Designing a minibinder against a bacterial PIN family toxin

The target is a putative PIN family toxin component of a bacterial toxin-antitoxin system. Its site is a mostly helical surface that mixes hydrophobic side chains with lysines and small polar residues.

Target sequence: MKVVIDTNVIISAALGSQTCSEVILIAIKNAQIIEPNIVSVELSRFCEKLERKQQSDDKIKKIKNFFAVFLSFCVLKNPKKILNLSTDKPDNLFLSLSLEENAVYVTGDKNALAFAKENKIKATSPVDFMKKNN

The starting binder has 86 residues and three helices: NDDDARPKFTPSQLDKLYKILEKLLRAFADDDDDDDDDVGFTPEVIEILQKIVDNKLENYDEDGDDDDNEALLHELRFLRDVIEDN

This is the structural model for those sequences.
């Protein structure tokens, strides 16, 4: 199966979310993870935010290590056609890529889930992903 | 020009990377100042990650789209910087 994982799911795992962590571990073993290019930029920006907040260097290093290993499993590619589903730009890239790849978009964003349903894009919450794959 | 852009991992490499991911994710859930050497990269893991970077570079299509190439280079720079910090 193919999945596209919302950046916020990855960040939530780094912040200690058990559900998001399990989603990532299952996806690494059982799916092809496809991400738009902006995911690496968004993960880097999160690390920069932590540095500006003067979070522990050790904690930031662990989060950077997690992101690096996660990204090493990913296929990074942009969608060839971007749908006009929302004016909120990063969501459009993730949804467009999910449709183009016939992948399941994994996100906790209720607005993105509703837009996906309206546009027949496969999408699920992290909780529902766990119910279907656990 | 296959759609198979997946990294080429051996089962042993996948298991080691998965275990590091699992340890890191458990460390995030446990916000105690625990044993940090459990979540650091061993020389073997660093070698595996370096091979992943090299493999992504070998599969780099110089004739590909500029946006796709820029994305790959951004990912590779992030991965390299992390490897160097370990």
């Amino acid at each position: 199966m193919k999945v596209v994982i919302d950046t916020n799911v990855i960040i939530s795992a780094a912040l200690g979310s058990q559900t998001c962590s399990e989603v990532i571990l299952i996806a690494i073993k059982n799916a092809q993870i496809i991400e738009p290019n902006i995911v690496s930029v968004e993960l880097s920006r999160f690390c920069e935010k932590l540095e500006r907040k003067q979070q522990s260097d050790d904690k930031i290093k662990k989060i950077k290590n997690f992101f690096a290993v996660f990204l090493s499993f990913c296929v990074l590619k942009n969608p060839k056609k971007i749908l006009n589903l929302s004016t909120d730009k990063p969501d459009n890239l993730f949804l467009s890529l999910s449709l183009e790849e016939n992948a399941v978009y994994v996100t906790g964003d209720k607005n993105a889930l509703a837009f996906a349903k309206e546009n027949k894009i496969k999408a699920t919450s992290p909780v529902d992903f766990m119910k279907k794959n656990n | 020009n296959d759609d198979d852009a997946r990294p080429k991992f051996t089962p042993s490499q996948l298991d080691k990377l998965y275990k590091i991911l699992e340890k890191l994710l458990r460390a995030f859930a446990d916000d105690d100042d625990d044993d940090d050497d459990d979540v650091g990269f061993t020389p073997e893991v660093i070698e595996i990650l370096q091979k992943i970077v090299d493999n992504k570079l070998e599969n780099y299509d110089e004739d590909g789209d500029d946006d796709d190439n820029e994305a790959l280079l951004h990912e590779l720079r992030f991965l390299r910087d992390v490897i160097e910090d370990n």

All structures and binding effects here are a model's predictions, presumably reasonable but never measured. Each step makes swaps in the parent, the best design so far. Swaps always name binder residues, and target residues are labelled as such.

Step 1. p.Leu14Val/p.Leu25Phe/p.Phe28His changes helix 1, where Leu14 touches target Phe73, Leu25 sits among target Ala13, Ser21, Leu25 and Phe66, and Phe28 meets target Ala14, Lys62, Ile63 and Phe66. The predicted verdict is reduced binding, so the parent stays. Val14 loses its contact, while Phe25 keeps the leucine's partners. His28 hydrogen-bonds to the target's Ala14 backbone but leaves target Ile63 and Phe66, probably a poor trade for hydrophobic burial.

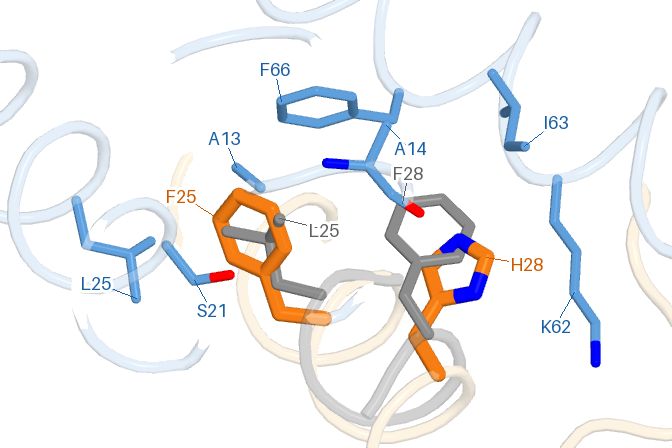
Close-up of p.Leu25Phe/p.Phe28His with target Ala14, Leu25, Ile63 and Phe66, showing old side chains in gray, new ones in orange and target residues in blue. These views use one predicted model apiece and draw its polar contacts as dashes; some don't hold up in repeat predictions, and the text doesn't count them.

Step 2. In p.Tyr18Ala/p.Glu70Arg/p.His74Ala, Tyr18 of helix 1 starts against target Leu25 and Lys29. On helix 3, Glu70 has no lasting contact and His74 hydrogen-bonds to target Ser40. The swaps leave the design a stronger predicted binder, and it becomes the parent. Both alanines only graze the target and Arg70 finds no partner, but binder Leu21 gains target Phe70. Shedding bulk may let the helices settle closer, though no swap is tested alone.

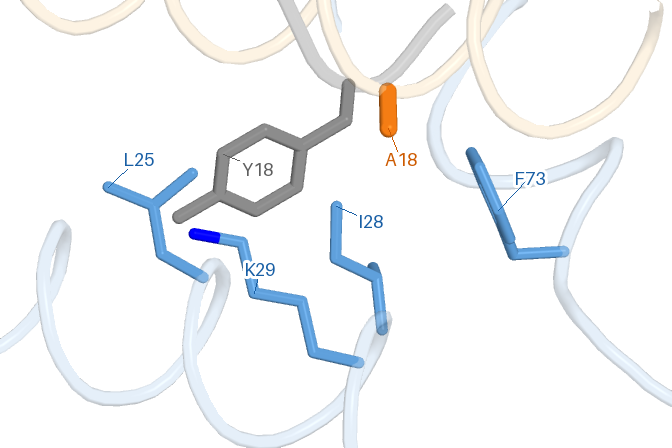
Close-up of p.Tyr18Ala with target Leu25, Ile28, Lys29 and Phe73.

Step 3. p.Leu14Met/p.Asp68Thr/p.Val82Trp replaces a light touch on target Phe73, a hydrogen bond to target Asn78 and a helix 3 contact with target Lys64 and Ala68, respectively. With these swaps in, predicted affinity falls sharply, and the parent stands. Met14 rests on target Phe73, Thr68 loses the hydrogen bond, and Trp82 bonds to target Asn65 instead of the valine's partners. The indole may be too large for that spot.

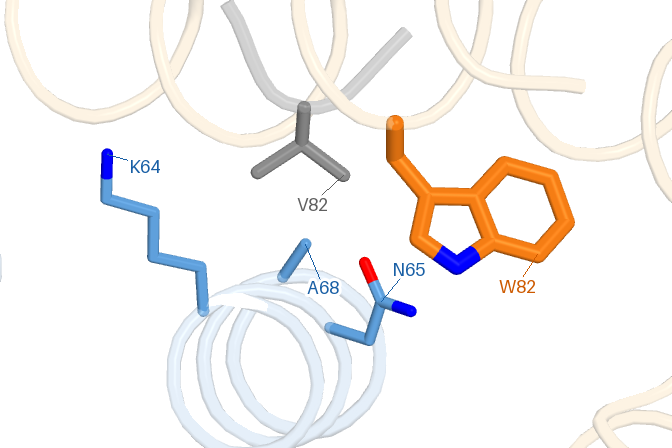
Close-up of p.Val82Trp with target Lys64, Asn65 and Ala68.

Step 4. p.Ala18Met/p.Phe28Tyr/p.Phe41Tyr enlarges Ala18, which brushes target Ile28 and Phe73, and adds hydroxyls to Phe28, by target Phe66, and loop residue Phe41, on target Asn65 and Val69. The modelled verdict is greatly reduced binding, and the swaps are dropped. Met18 reaches target Ile28 and Lys29, but Tyr28 leaves target Phe66 and Tyr41 keeps only faint contact. Both ring positions may suit a purely nonpolar side chain.

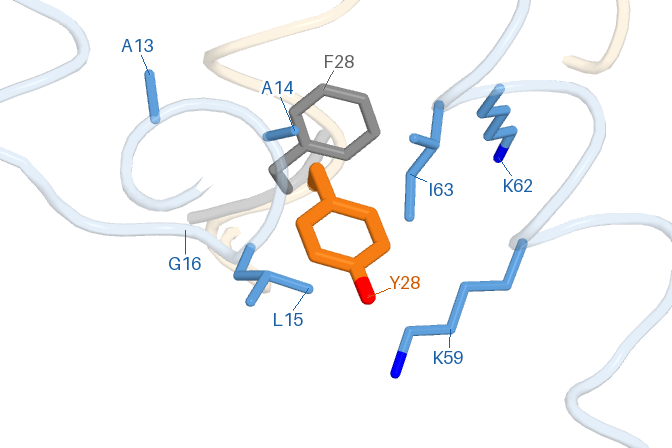
Close-up of p.Phe28Tyr with target Ala14, Leu15, Gly16, Lys59 and Ile63.

Step 5. p.Phe28Arg/p.Val39Trp/p.Asp68Thr alters Phe28 in its hydrophobic niche, loop residue Val39 against target Lys61 and Lys62, and Asp68, bonded to target Asn78. This leaves a weaker predicted binder, which is set aside. Arg28 hydrogen-bonds to the target backbone at Ala14 and Lys62 but misses target Phe66. Trp39 loses touch, and Thr68 bonds to target Asn37. Again, new polar bonds seem not to repay lost packing.

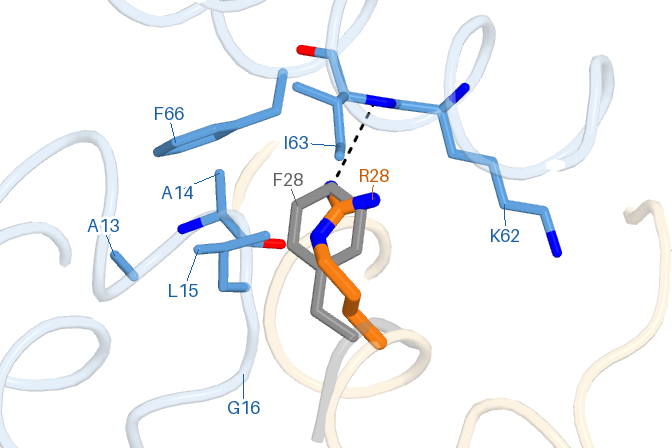
Close-up of p.Phe28Arg with target Ala14, Lys62, Ile63 and Phe66.

Step 6. p.Leu25Ser/p.Phe28Met/p.Phe78Trp changes both helix 1 residues that meet target Phe66, plus Phe78, which lies on target Ser44, Cys47, Lys64, Phe67 and Ala68. Once these go in, computed affinity falls, so the parent remains. Ser25 keeps only a hydrogen bond to the target's Ala13 backbone, Met28 leaves target Phe66, and Trp78 exchanges target Phe67 and Ala68 for Leu71. Lost contact with the target's aromatic rings is a plausible cost.

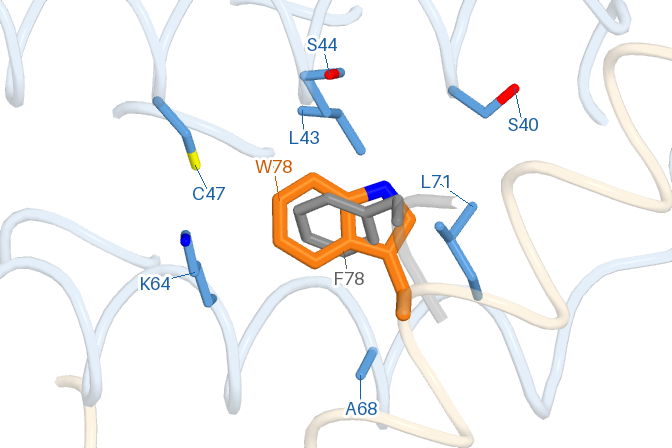
Close-up of p.Phe78Trp with target Ser44, Cys47, Lys64, Ala68 and Leu71.

Step 7. p.Phe41Asn/p.Asp68Ser/p.Glu75Leu removes the ring on target Asn65 and Val69, the acid bonded to target Asn78, and a helix 3 glutamate against target Ser40. The predicted verdict is much poorer binding, and nothing is kept. Ser68 preserves the hydrogen bond and Leu75 adds target Leu76, but Asn41 makes no lasting contact. Uncovering target Val69 probably hurts, and losing the glutamate may too.

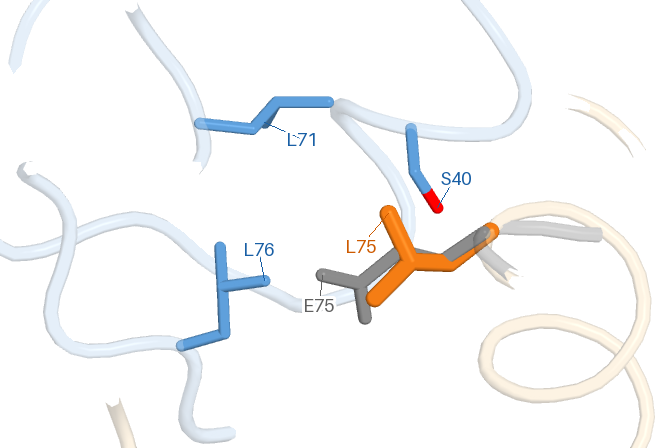
Close-up of p.Glu75Leu with target Ser40, Leu71 and Leu76.

Step 8. p.Glu22Val/p.Phe28Gln/p.Asp85Tyr involves Glu22 on target Leu25, Phe28 between target Ala14 and Phe66, and Asp85, which has a backbone hydrogen bond with target Lys61. The swaps make for a weaker modelled binder and are discarded. Val22 and Tyr85 keep the same neighbours, whereas Gln28 retains only target Ala14. The vacated hydrophobic niche is the likeliest cause.

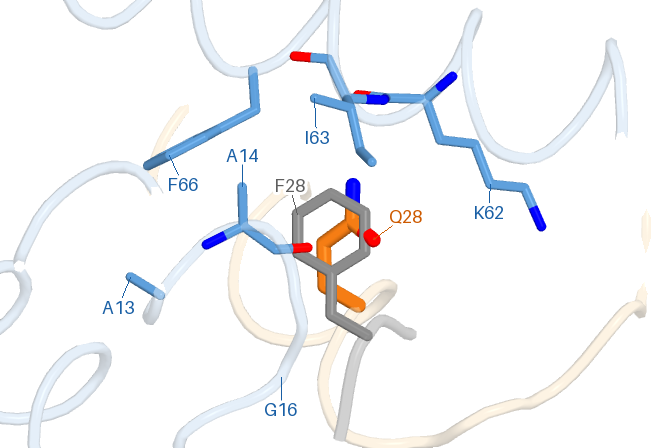
Close-up of p.Phe28Gln with target Ala14, Lys62, Ile63 and Phe66.

Step 9. p.Asp2Gln/p.Asp68Glu changes Asp2, free of the target in the N-terminal loop, and lengthens the acid bonded to target Asn78. With this pair in, predicted affinity rises, giving a new parent. Gln2 stays free and Glu68 merely skims target Asn37 and Asn78, while binder Asp3 now meets target Lys77. That contact may help, but the swapped residues' own contacts do not explain the gain.

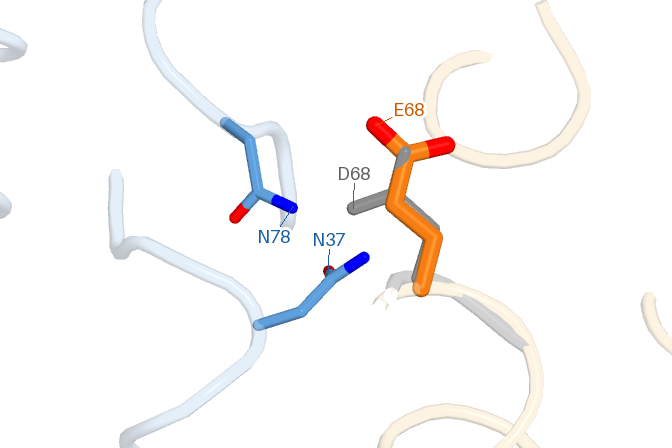
Close-up of p.Asp68Glu with target Asn37 and Asn78.

Step 10. p.Asp3Tyr/p.Leu14Arg/p.Glu75Ala replaces residues touching target Lys77, Phe73 and Ser40, respectively. The computed verdict is greatly reduced binding, and the parent holds. Tyr3 loses contact, Arg14 still lies on target Phe73, and Ala75 hardly reaches target Ser40 or Leu76. Placing a charge by a hydrophobic patch and truncating the glutamate could both contribute.

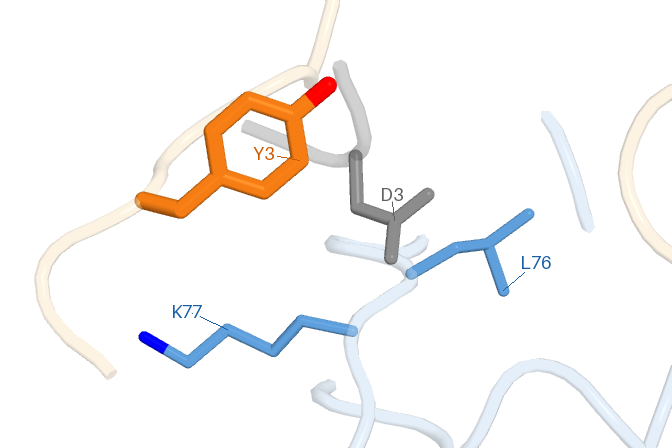
Close-up of p.Asp3Tyr with target Leu76 and Lys77, the old binder laid onto the new pose.

Step 11. p.Asp3Asn/p.Val82Ala neutralizes the acid beside target Lys77 and trims the valine on target Lys64, Asn65 and Ala68. This leaves a weaker predicted binder, which is not kept. Asn3 loses its partner, and Ala82 makes only glancing contact. Taken with the tryptophan of step 3, this suggests that position 82 suits a medium-sized side chain.

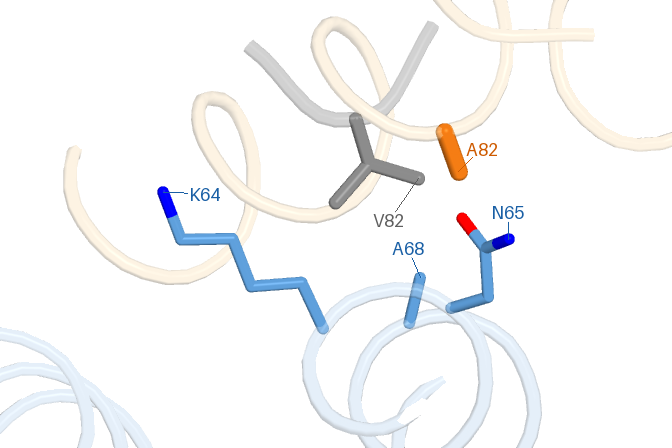
Close-up of p.Val82Ala with target Lys64, Asn65 and Ala68.

Step 12. p.Ala5Lys/p.Ile48Ala/p.Leu79Ile changes Ala5 in the N-terminal loop and Ile48 in helix 2, neither in steady contact, and Leu79, which rests on target Ala68. When these go in, modelled affinity rises, and the variant becomes the parent. Lys5 and Ala48 stay clear, and Ile79 only brushes target Ala68. Binder Ala74 now meets target Ser40 and Val41, and Glu75 moves to target Leu76. Helix 3 may sit better, but similar shifts occur in step 11, so the cause is unclear.

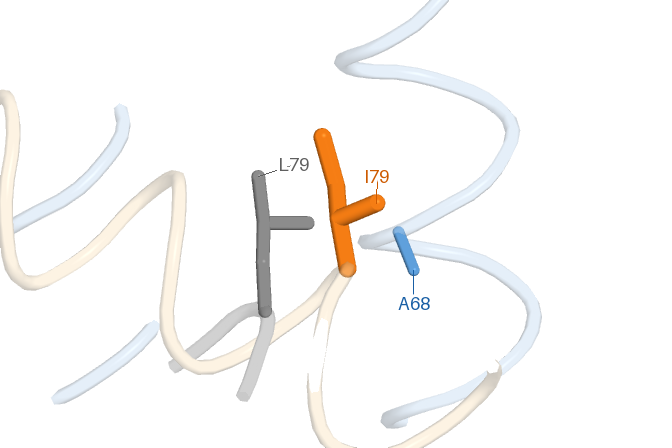
Close-up of p.Leu79Ile with target Ala68.

Step 13. p.Leu17Ile/p.Leu25Asn/p.Glu75Met alters Leu17 on target Val69 and Phe73, Leu25 in its pocket by target Phe66, and Glu75 on target Leu76. The predicted verdict is far weaker binding, so the parent stays. The binder shifts, with Asn25 hydrogen-bonding to the target backbone at Ala13, Gly16 and Ser17. Ile17 loses target Val69, while Met75 adds target Ser40 and Leu71. A polar residue at 25 may draw helix 1 off its hydrophobic seat.

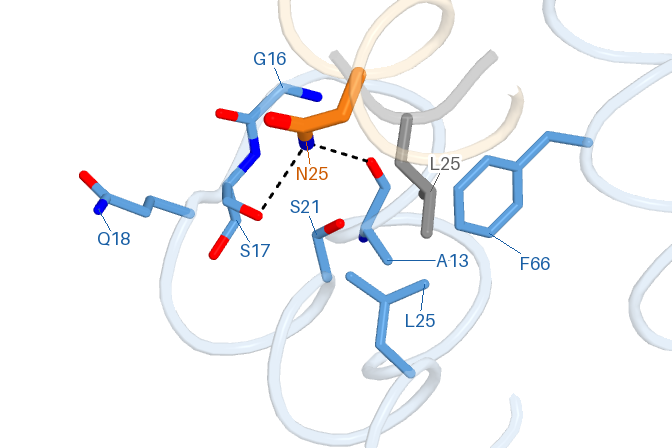
Close-up of p.Leu25Asn with target Ala13, Gly16, Ser17, Ser21 and Phe66.

Step 14. p.Asp3Tyr/p.Asn69Arg replaces Asp3, now salt-bridged to target Lys77, and Asn69, which has no steady contact. The pair leaves an about equally good predicted binder, and the parent is retained. Neither new residue engages the target, though binder Arg6 reaches target Ser72 and Phe73. The salt bridge seems replaceable, which points to the other swaps for the loss in step 10.

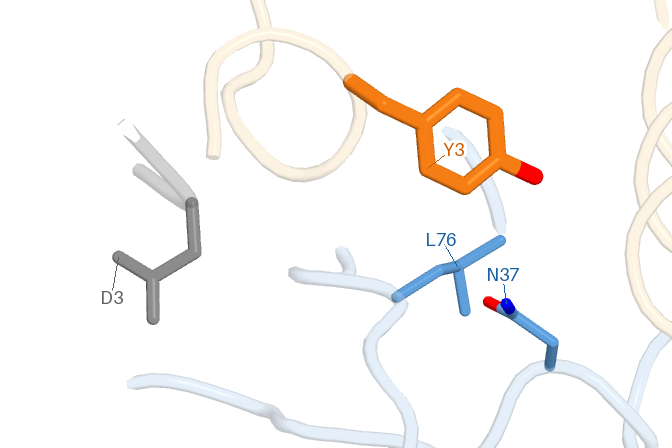
Close-up of p.Asp3Tyr with target Asn37 and Leu76, the old binder laid onto the new pose.

Step 15. p.Leu25Gln/p.Leu49Ile changes the leucine among target Ala13, Ser21, Ile24, Leu25 and Phe66, and a helix 2 leucine grazing target Ser72. With both in, predicted affinity falls steeply, and they are dropped. The model cannot place this variant reliably, so its contacts are unknown. An amide in a largely nonpolar pocket is a likely liability, consistent with serine and asparagine there.

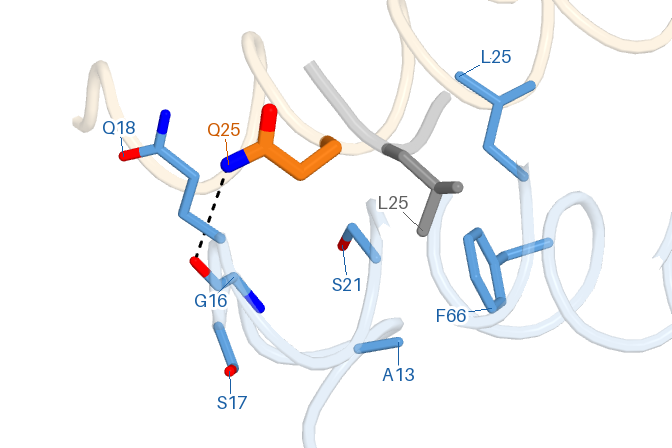
Close-up of p.Leu25Gln with target Ala13, Ser21, Leu25 and Phe66.

Step 16. p.Phe9Tyr/p.Leu49Lys/p.Ala74Lys alters loop residue Phe9 and Leu49, both by target Ser72, and Ala74, against target Ser40 and Val41. The computed verdict is greatly reduced binding, and the parent stands. No trustworthy arrangement emerges, so explanations are tentative. Lys49 might disturb the binder's own packing, Lys74 might crowd the interface, and the target is already rich in lysine.

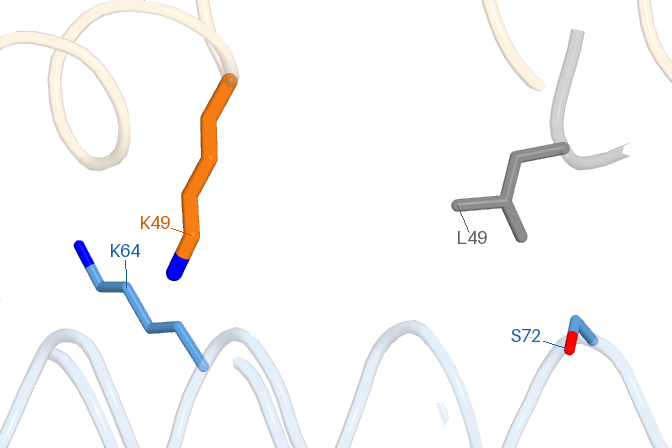
Close-up of p.Leu49Lys with target Lys64 and Ser72, the variant laid onto the earlier design's pose.

Step 17. p.Glu75Asp/p.Phe78His shortens the acid on target Leu76 and replaces the ring nestled among target Leu43, Ser44, Cys47, Lys64, Phe67, Ala68 and Leu71. This leaves a much weaker predicted binder, which is set aside. Asp75 still touches target Leu76. His78 hydrogen-bonds to the target's Ser44 backbone but loses target Cys47 and Lys64. The smaller, more polar ring probably fills the pocket less well.

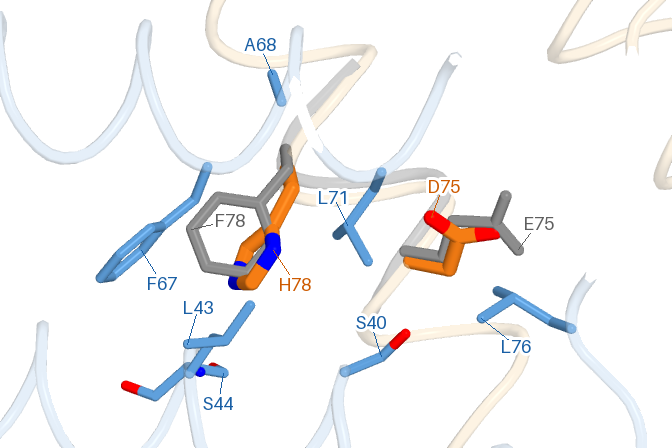
Close-up of p.Glu75Asp/p.Phe78His with target Leu43, Ser44, Phe67, Leu71 and Leu76.

Step 18. p.Leu17Ile/p.Phe41Leu/p.Ala71Gly changes both Leu17 and Phe41, which share target Val69, along with Ala71 on target Asn37. Once these are in, modelled affinity falls sharply, and the parent remains. Leu41 keeps the ring's partners, but Ile17 again loses target Val69 and Gly71 makes only slight contact. Branching near the backbone may limit isoleucine's reach, and glycine may loosen helix 3.

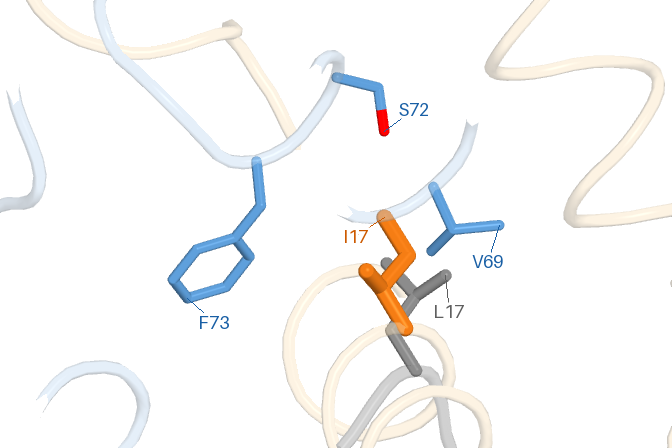
Close-up of p.Leu17Ile with target Val69, Ser72 and Phe73.

The best design comes from step 12 and carries p.Asp2Gln/p.Ala5Lys/p.Tyr18Ala/p.Ile48Ala/p.Asp68Glu/p.Glu70Arg/p.His74Ala/p.Leu79Ile. It is predicted to bind far better than the start, with a confidently modelled interface.

Final sequence: NQDDKRPKFTPSQLDKLAKILEKLLRAFADDDDDDDDDVGFTPEVIEALQKIVDNKLENYDEDGDDDENRALLAELRFIRDVIEDN

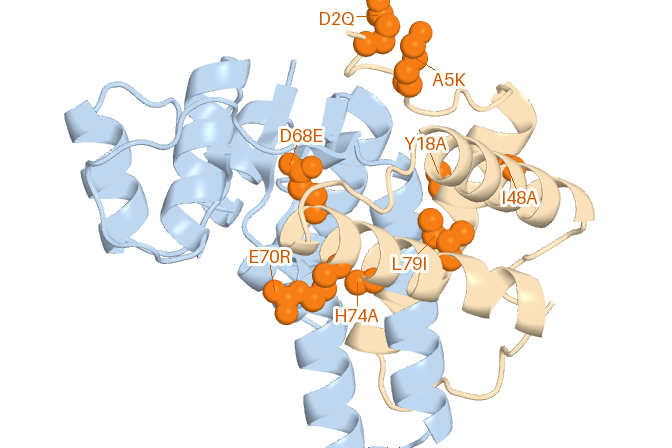
The whole final complex, with the target pale blue, the binder pale orange and side chains that differ from the start as orange spheres.

The predictions favor a hydrophobic face on binder helix 1, with leucines at 14, 17, 21, 24 and 25 and phenylalanine at 28, covering target Ala13, Ala14, Ile28, Phe66, Val69 and Phe73. They also favor binder Phe41 over target Val69 and binder Phe78 in the pocket by target Phe67. Around these, the preferred binder residues are alanine at 18, 71 and 74, valine at 82 and glutamate at 75, where every replacement accompanies a large predicted loss that the contacts do not fully explain.

Because swaps come in groups, these preferences are inferences. The predictions argue against polar or larger residues at binder positions 25, 28, 41 and 78, even when they add hydrogen bonds, and against isoleucine at 17. The predicted gains come from changing the rim and positions outside the interface while leaving the hydrophobic anchors intact.